The target was an MmcQ/YjbR family DNA-binding protein from Pantoea.

Target sequence: MTKTVTAILPGDVVQVINVDDKDDQANFRGDNGAVLSLPIVPYDVDGQQHHISIYSDDIPDERIKEAIRTGR

Starting nanobody, numbered sequentially along the chain: QVQLAESGGGLVQAGGSLRLSCAASGRTFSLYFMGWFRQAPGKERDFVAGIYARGRRTYYADSVKGRFTITRDNYKNTLYLQMDSLKPEDTAVYYCKGWYYGLSGTELLVVWGQGTLVTVSS

Computed backbone of the complex, before any changes:
Amino acid sequence: MTKTVTAILPGDVVQVINVDDKDDQANFRGDNGAVLSLPIVPYDVDGQQHHISIYSDDIPDERIKEAIRTGR
Amino acid sequence: QVQLAESGGGLVQAGGSLRLSCAASGRTFSLYFMGWFRQAPGKERDFVAGIYARGRRTYYADSVKGRFTITRDNYKNTLYLQMDSLKPEDTAVYYCKGWYYGLSGTELLVVWGQGTLVTVSS
Repeated sequence: MTKTVTAILPGDVVQVINVDDKDDQANFRGDNGAVLSLPIVPYDVDGQQHHISIYSDDIPDERIKEAIRTGR
Repeated sequence: QVQLAESGGGLVQAGGSLRLSCAASGRTFSLYFMGWFRQAPGKERDFVAGIYARGRRTYYADSVKGRFTITRDNYKNTLYLQMDSLKPEDTAVYYCKGWYYGLSGTELLVVWGQGTLVTVSS
């Protein structure tokens, strides 16, 4: 089984990926090739559970919701 | 490097409470996210709760919302999980996991604790 994860990476880059339901982290590459291991956490939007993987807790909730709804 | 050590597991009756601790040592200032995970016998490891380094955002699995509370003491470099209204379904080995910046500052790396057993009897 897989789950959809909305990721927000440095530079406000959004990626939407599918991973195994059991995965607790997603790995990405930064601009310089560095490995970025980001946590996958549940995130509730309008009573519906989503999964996100964000690089910073400073990203506003409205930006997170926009990323989930648009994939951008 | 960062090291994590869990404690506080034990046997508790259903409806009871227990507090887990995860002591962080080493380059603790480099931690940016910590989480609790659990693995019940014969099951895969599941996310329980997570918190950012500054404690501003917390996340919970639906199965524990309203019963479990994650907190972090930055002075003691210790992550806590307060578990209330415990159910037999909460029986598992609980693991602490940390996400931290590597020495170069360009990598984001992970470390696990060794786990602590929580048994909830009916």

Nothing here was measured: all structures and outcomes were computed predictions.

The first variant, Lys97Arg + Leu108Phe in CDR3, came out far behind the starting design, which remained the template. Arg97 kept the lysine's salt bridge to target Asp24 and hydrogen bond to Gln25. Leu108 had paired its backbone with target Val35 and Ser37, as neighboring strands do. Phe108 lost that pairing and the packing on Leu38, perhaps because its ring fitted poorly.

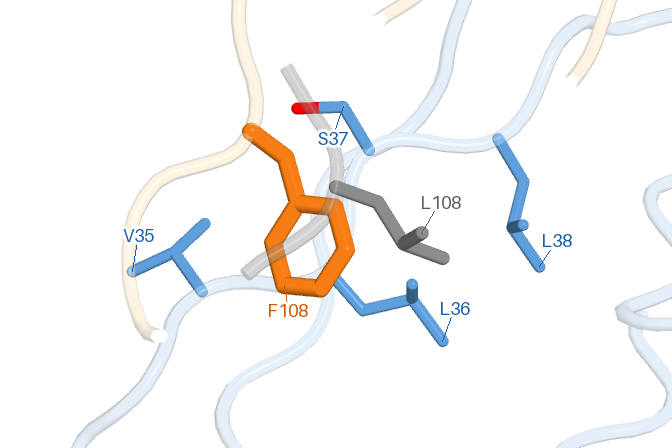
Leu108Phe beside target Val35 to Leu38, with the old side chain gray, the new one orange and target residues blue. Throughout, dashed lines are the polar contacts of just the one model drawn; the text counts only contacts that most of the models share.

Phe33Lys + Tyr59Leu, in CDR1 and CDR2, fell far behind in the prediction, with no reliable placement of the binder. Phe33 had rested on target Pro39 and Val41, and Tyr59 also on Val41. This nonpolar patch probably suits rings better than a charge and a smaller side chain.

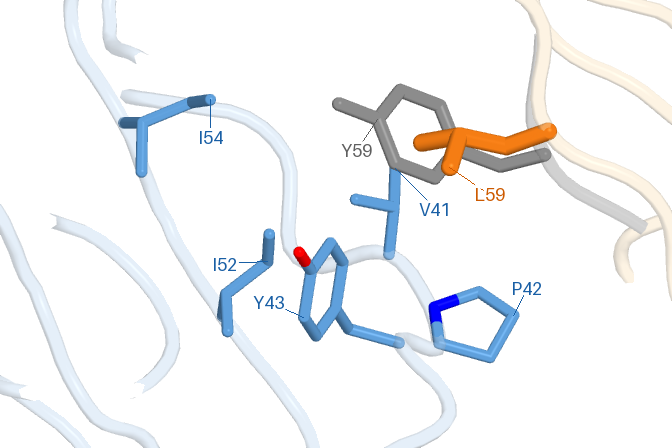
Tyr59Leu near target Val41, Pro42 and Tyr43.

Tyr52Leu + Arg54Gly in CDR2 also finished far behind. Tyr52 had hydrogen-bonded to the backbone of target Ile54 and packed on Ile54, Ser56 and Asp57; leucine reached only Asp57. Glycine gave up the salt bridge to target Asp58, so either substitution could have been costly.

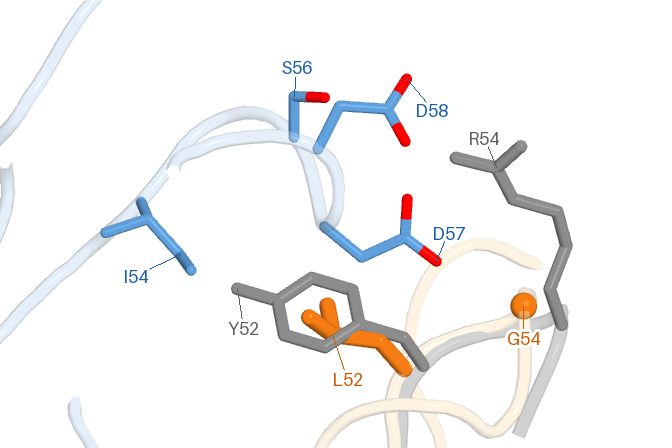
Tyr52Leu + Arg54Gly with target Ile54, Ser56, Asp57 and Asp58.

With Lys97Tyr + Glu107Ile in CDR3, the prediction put the variant far behind and could not settle on a complex. Tyrosine removed the positive charge facing target Asp24, a plausible cause, though replacing the glutamate that lay against target Ala34 may have contributed.

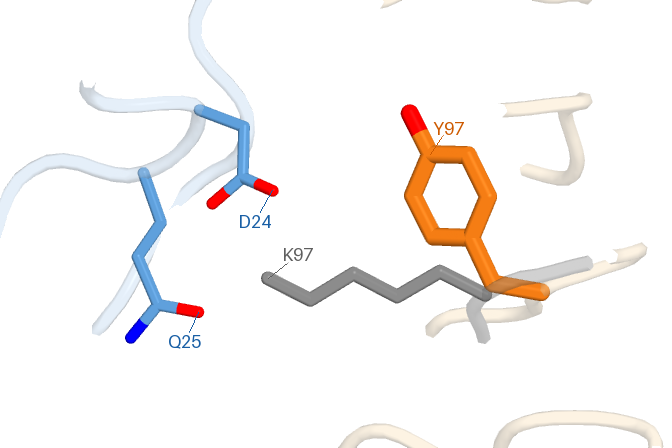
Lys97Tyr near target Asp24 and Gln25.

Arg57Lys + Leu108Ala, in CDR2 and CDR3, came out behind. Lys57 preserved the salt bridge to target Asp61 but not the hydrogen bond to the Ile59 backbone. The small Ala108 still paired with target Val35 but lost the hydrogen bonds to Ser37 and the packing on Leu38.

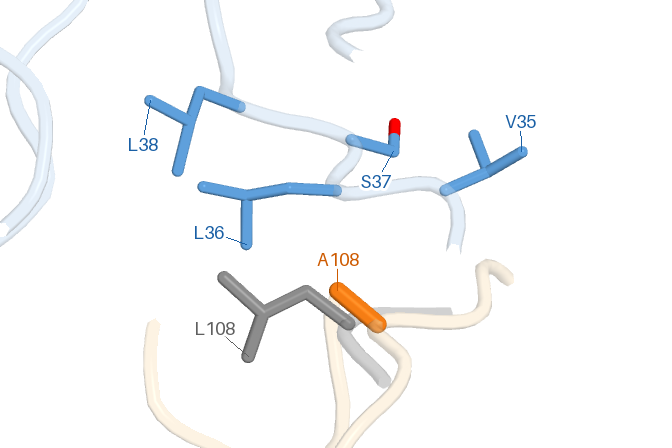
Leu108Ala against target Val35 to Leu38.

Arg56Tyr + Lys97Asp, in CDR2 and CDR3, landed far behind, and the binder docked differently. The salt bridges from Arg56 to target Asp58 and from Lys97 to target Asp24 disappeared. An aspartate would be expected to repel Asp24, which may explain the move.

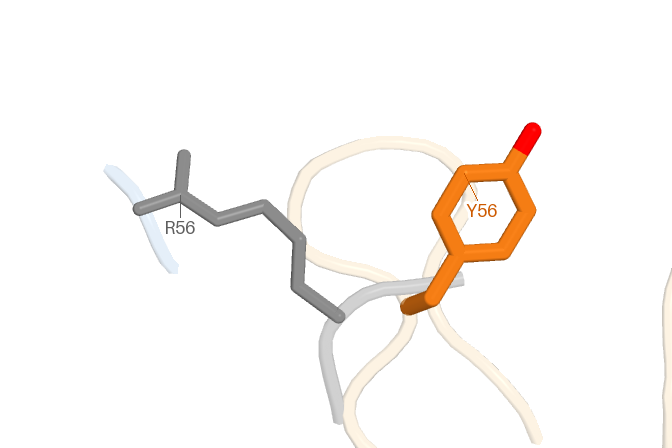
Arg56Tyr, with the old binder laid onto the new pose and no target residue near enough to draw.

Lys97Arg alone came out behind the template. The salt bridge to target Asp24 survived, but the hydrogen bond to Gln25 did not. Since the first variant had kept that bond, its loss was an uncertain explanation; lysine's compact tip may simply fit better.

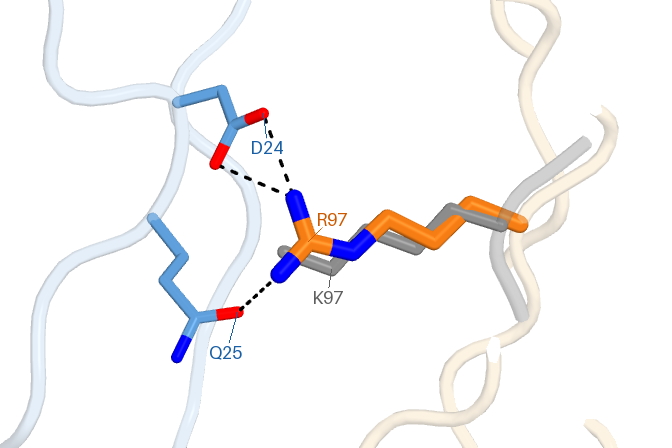
Lys97Arg facing target Asp24 and Gln25.

The CDR2 pair Tyr52Lys + Tyr59Trp trailed far behind and yielded no trustworthy complex. Lysine replaced the ring lying along target Ile54, Ser56 and Asp57, while tryptophan enlarged the one on Val41. Their effects could not be separated.

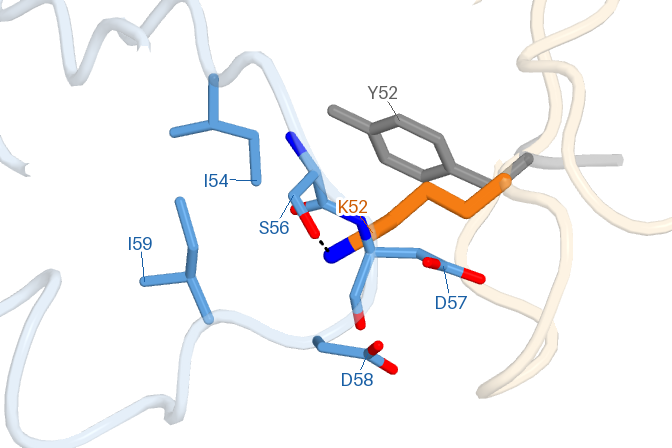
Tyr52Lys near target Ile54 and Ser56 to Ile59.

Trp99Gln in CDR3 put the design behind in the prediction. The indole had spread over target Gln25, Ser37, Leu38 and Pro39, whereas glutamine packed on Leu36 and hydrogen-bonded to the Ser37 backbone. Binder Leu108 also lost its backbone pairing, suggesting that the large ring helped hold CDR3 in place.

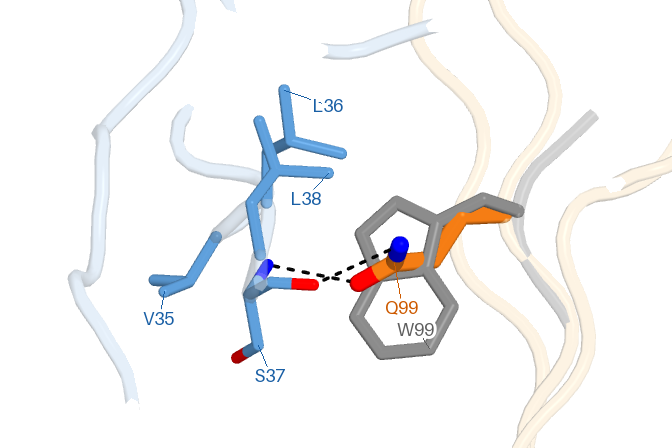
Trp99Gln near target Val35 to Leu38, with the old binder laid onto the new pose.

Tyr52Arg + Val110Ile, in CDR2 and CDR3, came out far behind. Arg52 kept the hydrogen bond to target Ile54 and added a salt bridge to Asp57, but stopped packing on Ile54. Ile110 only grazed target Gln25, and binder Trp99 lost its packing on Ser37 and Leu38. The added charge pair did not appear to compensate.

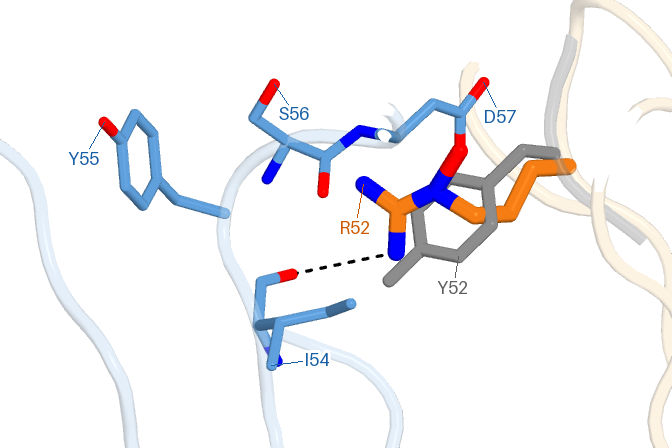
Tyr52Arg beside target Ile54 to Asp57.

Tyr32Leu + Arg57Leu, in CDR1 and CDR2, ended far behind as well. Leu32 still packed on target Tyr55 but lost Pro39 and the hydrogen bond to the Ser37 backbone. Leu57 could not bond to target Ile59 or Asp61. Binder Arg56 took over those partners and abandoned Asp58, hinting that this site attracts a positive charge.

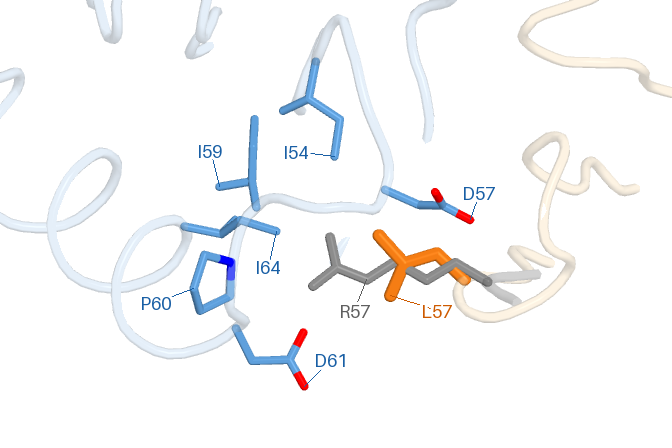
Arg57Leu near target Asp57, Ile59 and Asp61.

Arg56Lys in CDR2 came out about level, and the template stayed. The lysine merely brushed target Asp57 and made no salt bridge to Asp58, so that bridge seemed dispensable.

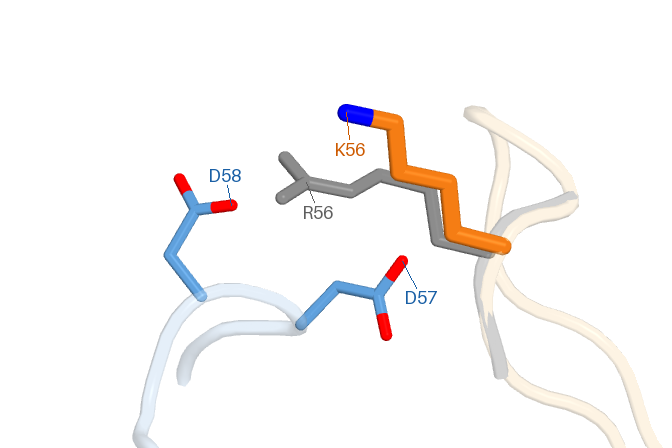
Arg56Lys with target Asp57 and Asp58.

Tyr52Arg by itself dropped far behind, without a dependable docking. Although target Asp57 and Asp58 lay nearby, a flexible cation apparently could not replace the flat ring against Ile54 and Ser56.

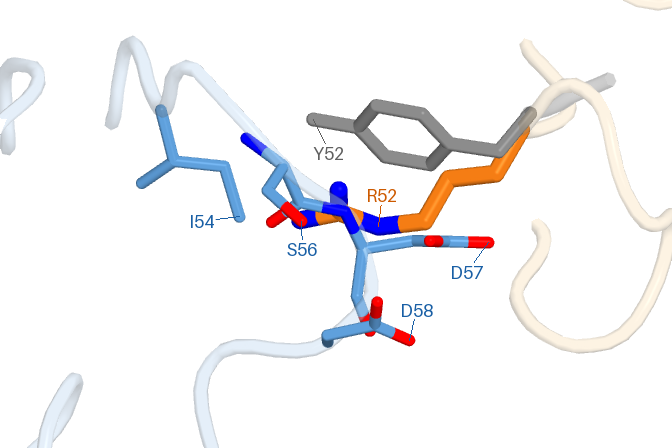
Tyr52Arg near target Ile54 and Ser56 to Asp58, with the variant laid onto the earlier pose.

Tyr32Leu + Thr106Asp, in CDR1 and CDR3, came out ahead and became the template. Leu32 lost the tyrosine's hydrogen bond and only skimmed target Leu38 and Tyr55. Where Thr106 had made glancing contact with target Ala34 to Leu36, aspartate hydrogen-bonded to target Asn32, whose amide suits a carboxylate. Framework Glu44 also gained a salt bridge to target Lys22. Neither substitution could be credited alone, but Tyr32 was evidently replaceable.

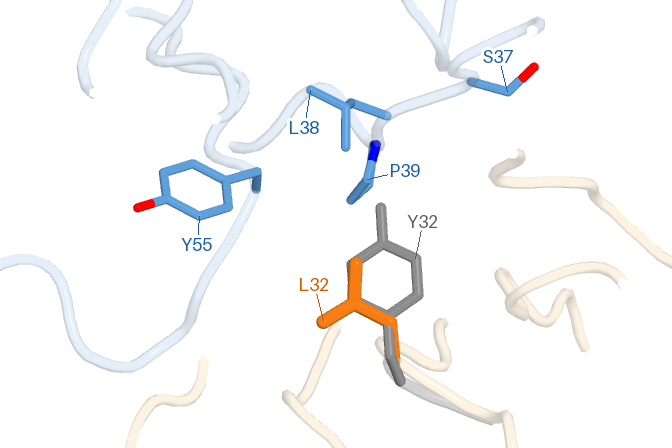
Tyr32Leu near target Ser37, Leu38, Pro39 and Tyr55.

Arg56Lys + Asp106Trp fell behind this new template. Position 56 touched the target only lightly with either residue. Trp106 traded the hydrogen bond to target Asn32 for packing on Leu36, while binder Leu108 lost its hydrogen bonds to Ser37 and Glu44 its salt bridge. As Arg56Lys had been neutral earlier, the bulky tryptophan was the likelier cause.

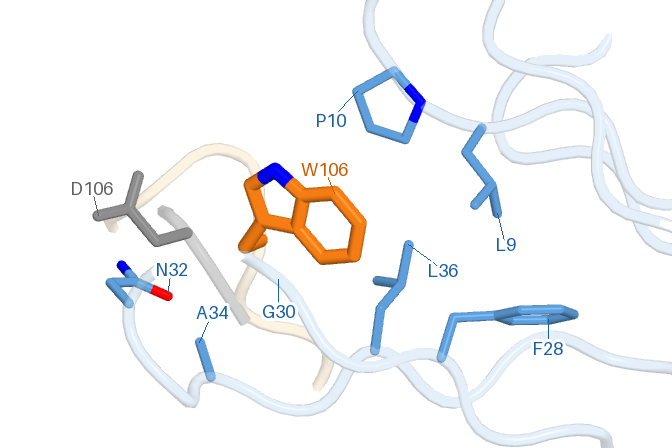
Asp106Trp near target Asn32, Ala34 and Leu36.

Tyr52Arg, now on the updated template, came out far behind, again with no credible complex. Removing the ring from target Ile54 and Asp57 was thus poorly tolerated in both backgrounds.

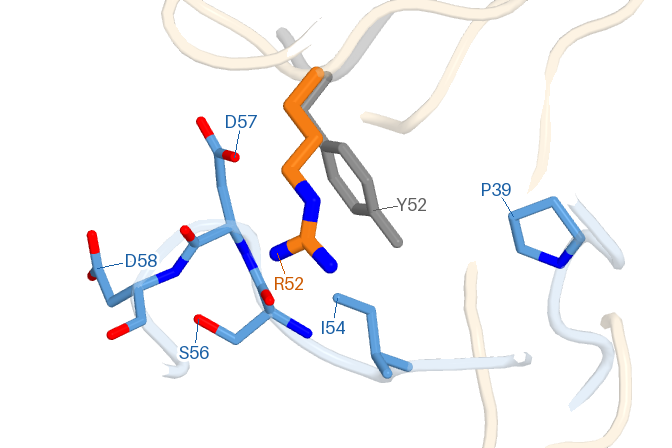
Tyr52Arg near target Pro39, Ile54 and Ser56 to Asp58, with the variant laid onto the earlier pose.

The prediction placed Arg57Gly + Val110Thr, in CDR2 and CDR3, far behind and left the docking unresolved. Arg57 had formed salt bridges with target Asp57 and Asp61 and hydrogen-bonded to the Ile59 backbone, none of which a glycine could reproduce. Val110 had only grazed target Gln25 and Ser37, so the missing arginine probably mattered more.

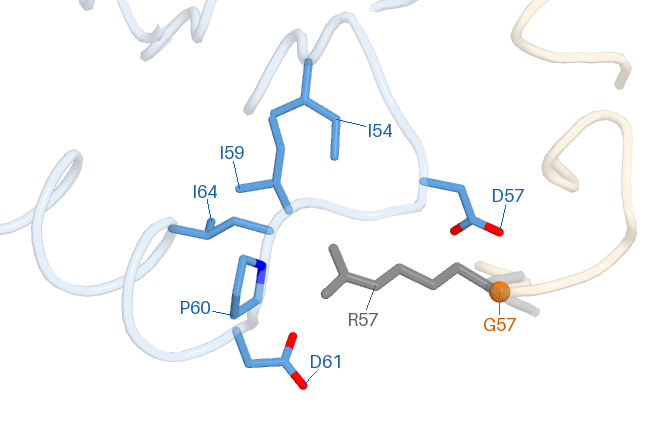
Arg57Gly near target Asp57, Ile59 and Asp61, with the variant laid onto the earlier pose.

Tyr52Trp in CDR2 moved ahead in the prediction and was carried forward. It gave up the hydrogen bond to the target Ile54 backbone but packed along Ile54, Tyr55, Ser56 and Asp57 and hydrogen-bonded to Asp57. Binder Arg57 also gained a bond to that aspartate's backbone. Taken with the leucine, lysine and arginine variants, this suggested that a broad aromatic face mattered most here.

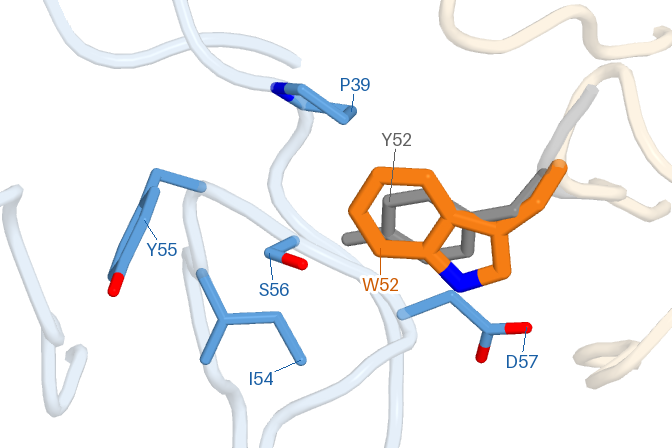
Tyr52Trp with target Pro39 and Ile54 to Asp57.

Leu108Ile + Val110Ala in CDR3 came out ahead and was kept. Ile108 preserved the backbone pairing with target Val35 and Ser37 and the packing on Leu36 and Leu38, while Ala110 scarcely reached Gln25. Binder Lys97 gained packing on target Asp24, and Trp99 gained packing and a hydrogen bond with Gln25. Isoleucine favors strand conformations and alanine may have freed space, but neither was tested alone.

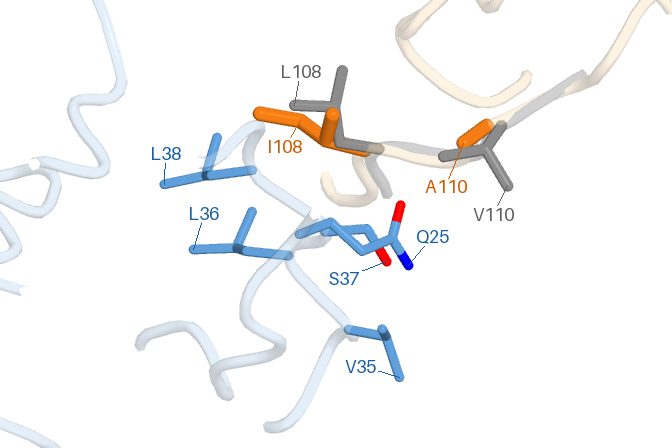
Leu108Ile + Val110Ala with target Gln25 and Val35 to Leu38.

This was the best design, carrying Tyr32Leu + Tyr52Trp + Thr106Asp + Leu108Ile + Val110Ala. It came out far ahead of the start, with a confidently predicted interface.

Final sequence: QVQLAESGGGLVQAGGSLRLSCAASGRTFSLLFMGWFRQAPGKERDFVAGIWARGRRTYYADSVKGRFTITRDNYKNTLYLQMDSLKPEDTAVYYCKGWYYGLSGDEILAVWGQGTLVTVSS

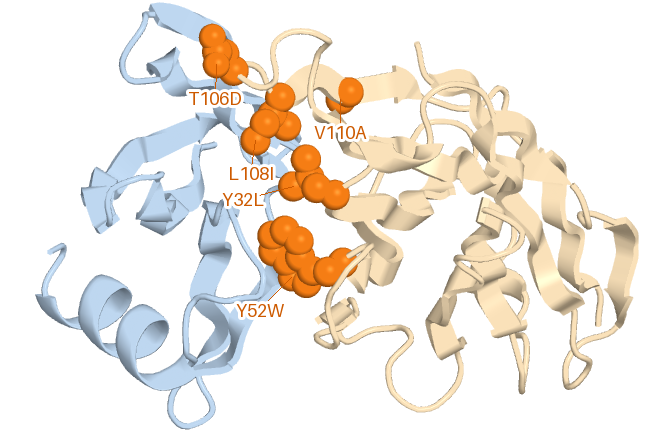
The final complex, with the target pale blue, the binder pale orange and side chains that differ from the start as orange spheres.

Against this target, the predictions favored a CDR3 backbone paired with target Val35 and Ser37, with a medium-sized aliphatic residue at binder position 108 covering Leu36 and Leu38. They favored tryptophan at binder position 99 over target Gln25 and Ser37 to Pro39, and at position 52 along target Ile54 to Asp57. The best design also kept binder Phe33, Phe47 and Tyr59 on the nonpolar patch around target Val41.

Among polar residues, they favored binder Lys97 at target Asp24 and Gln25, and binder Arg57 at target Asp57, Ile59 and Asp61. On evidence from paired substitutions only, they also favored Asp106 beside target Asn32 and a small residue at 110. Binder positions 32 and 56 tolerated the changes to leucine and lysine, respectively. The predictions argued against a nonaromatic residue at 52, any tested replacement of Lys97 or Trp99 and, less directly, removing Arg57 or placing bulky rings at 106 or 108.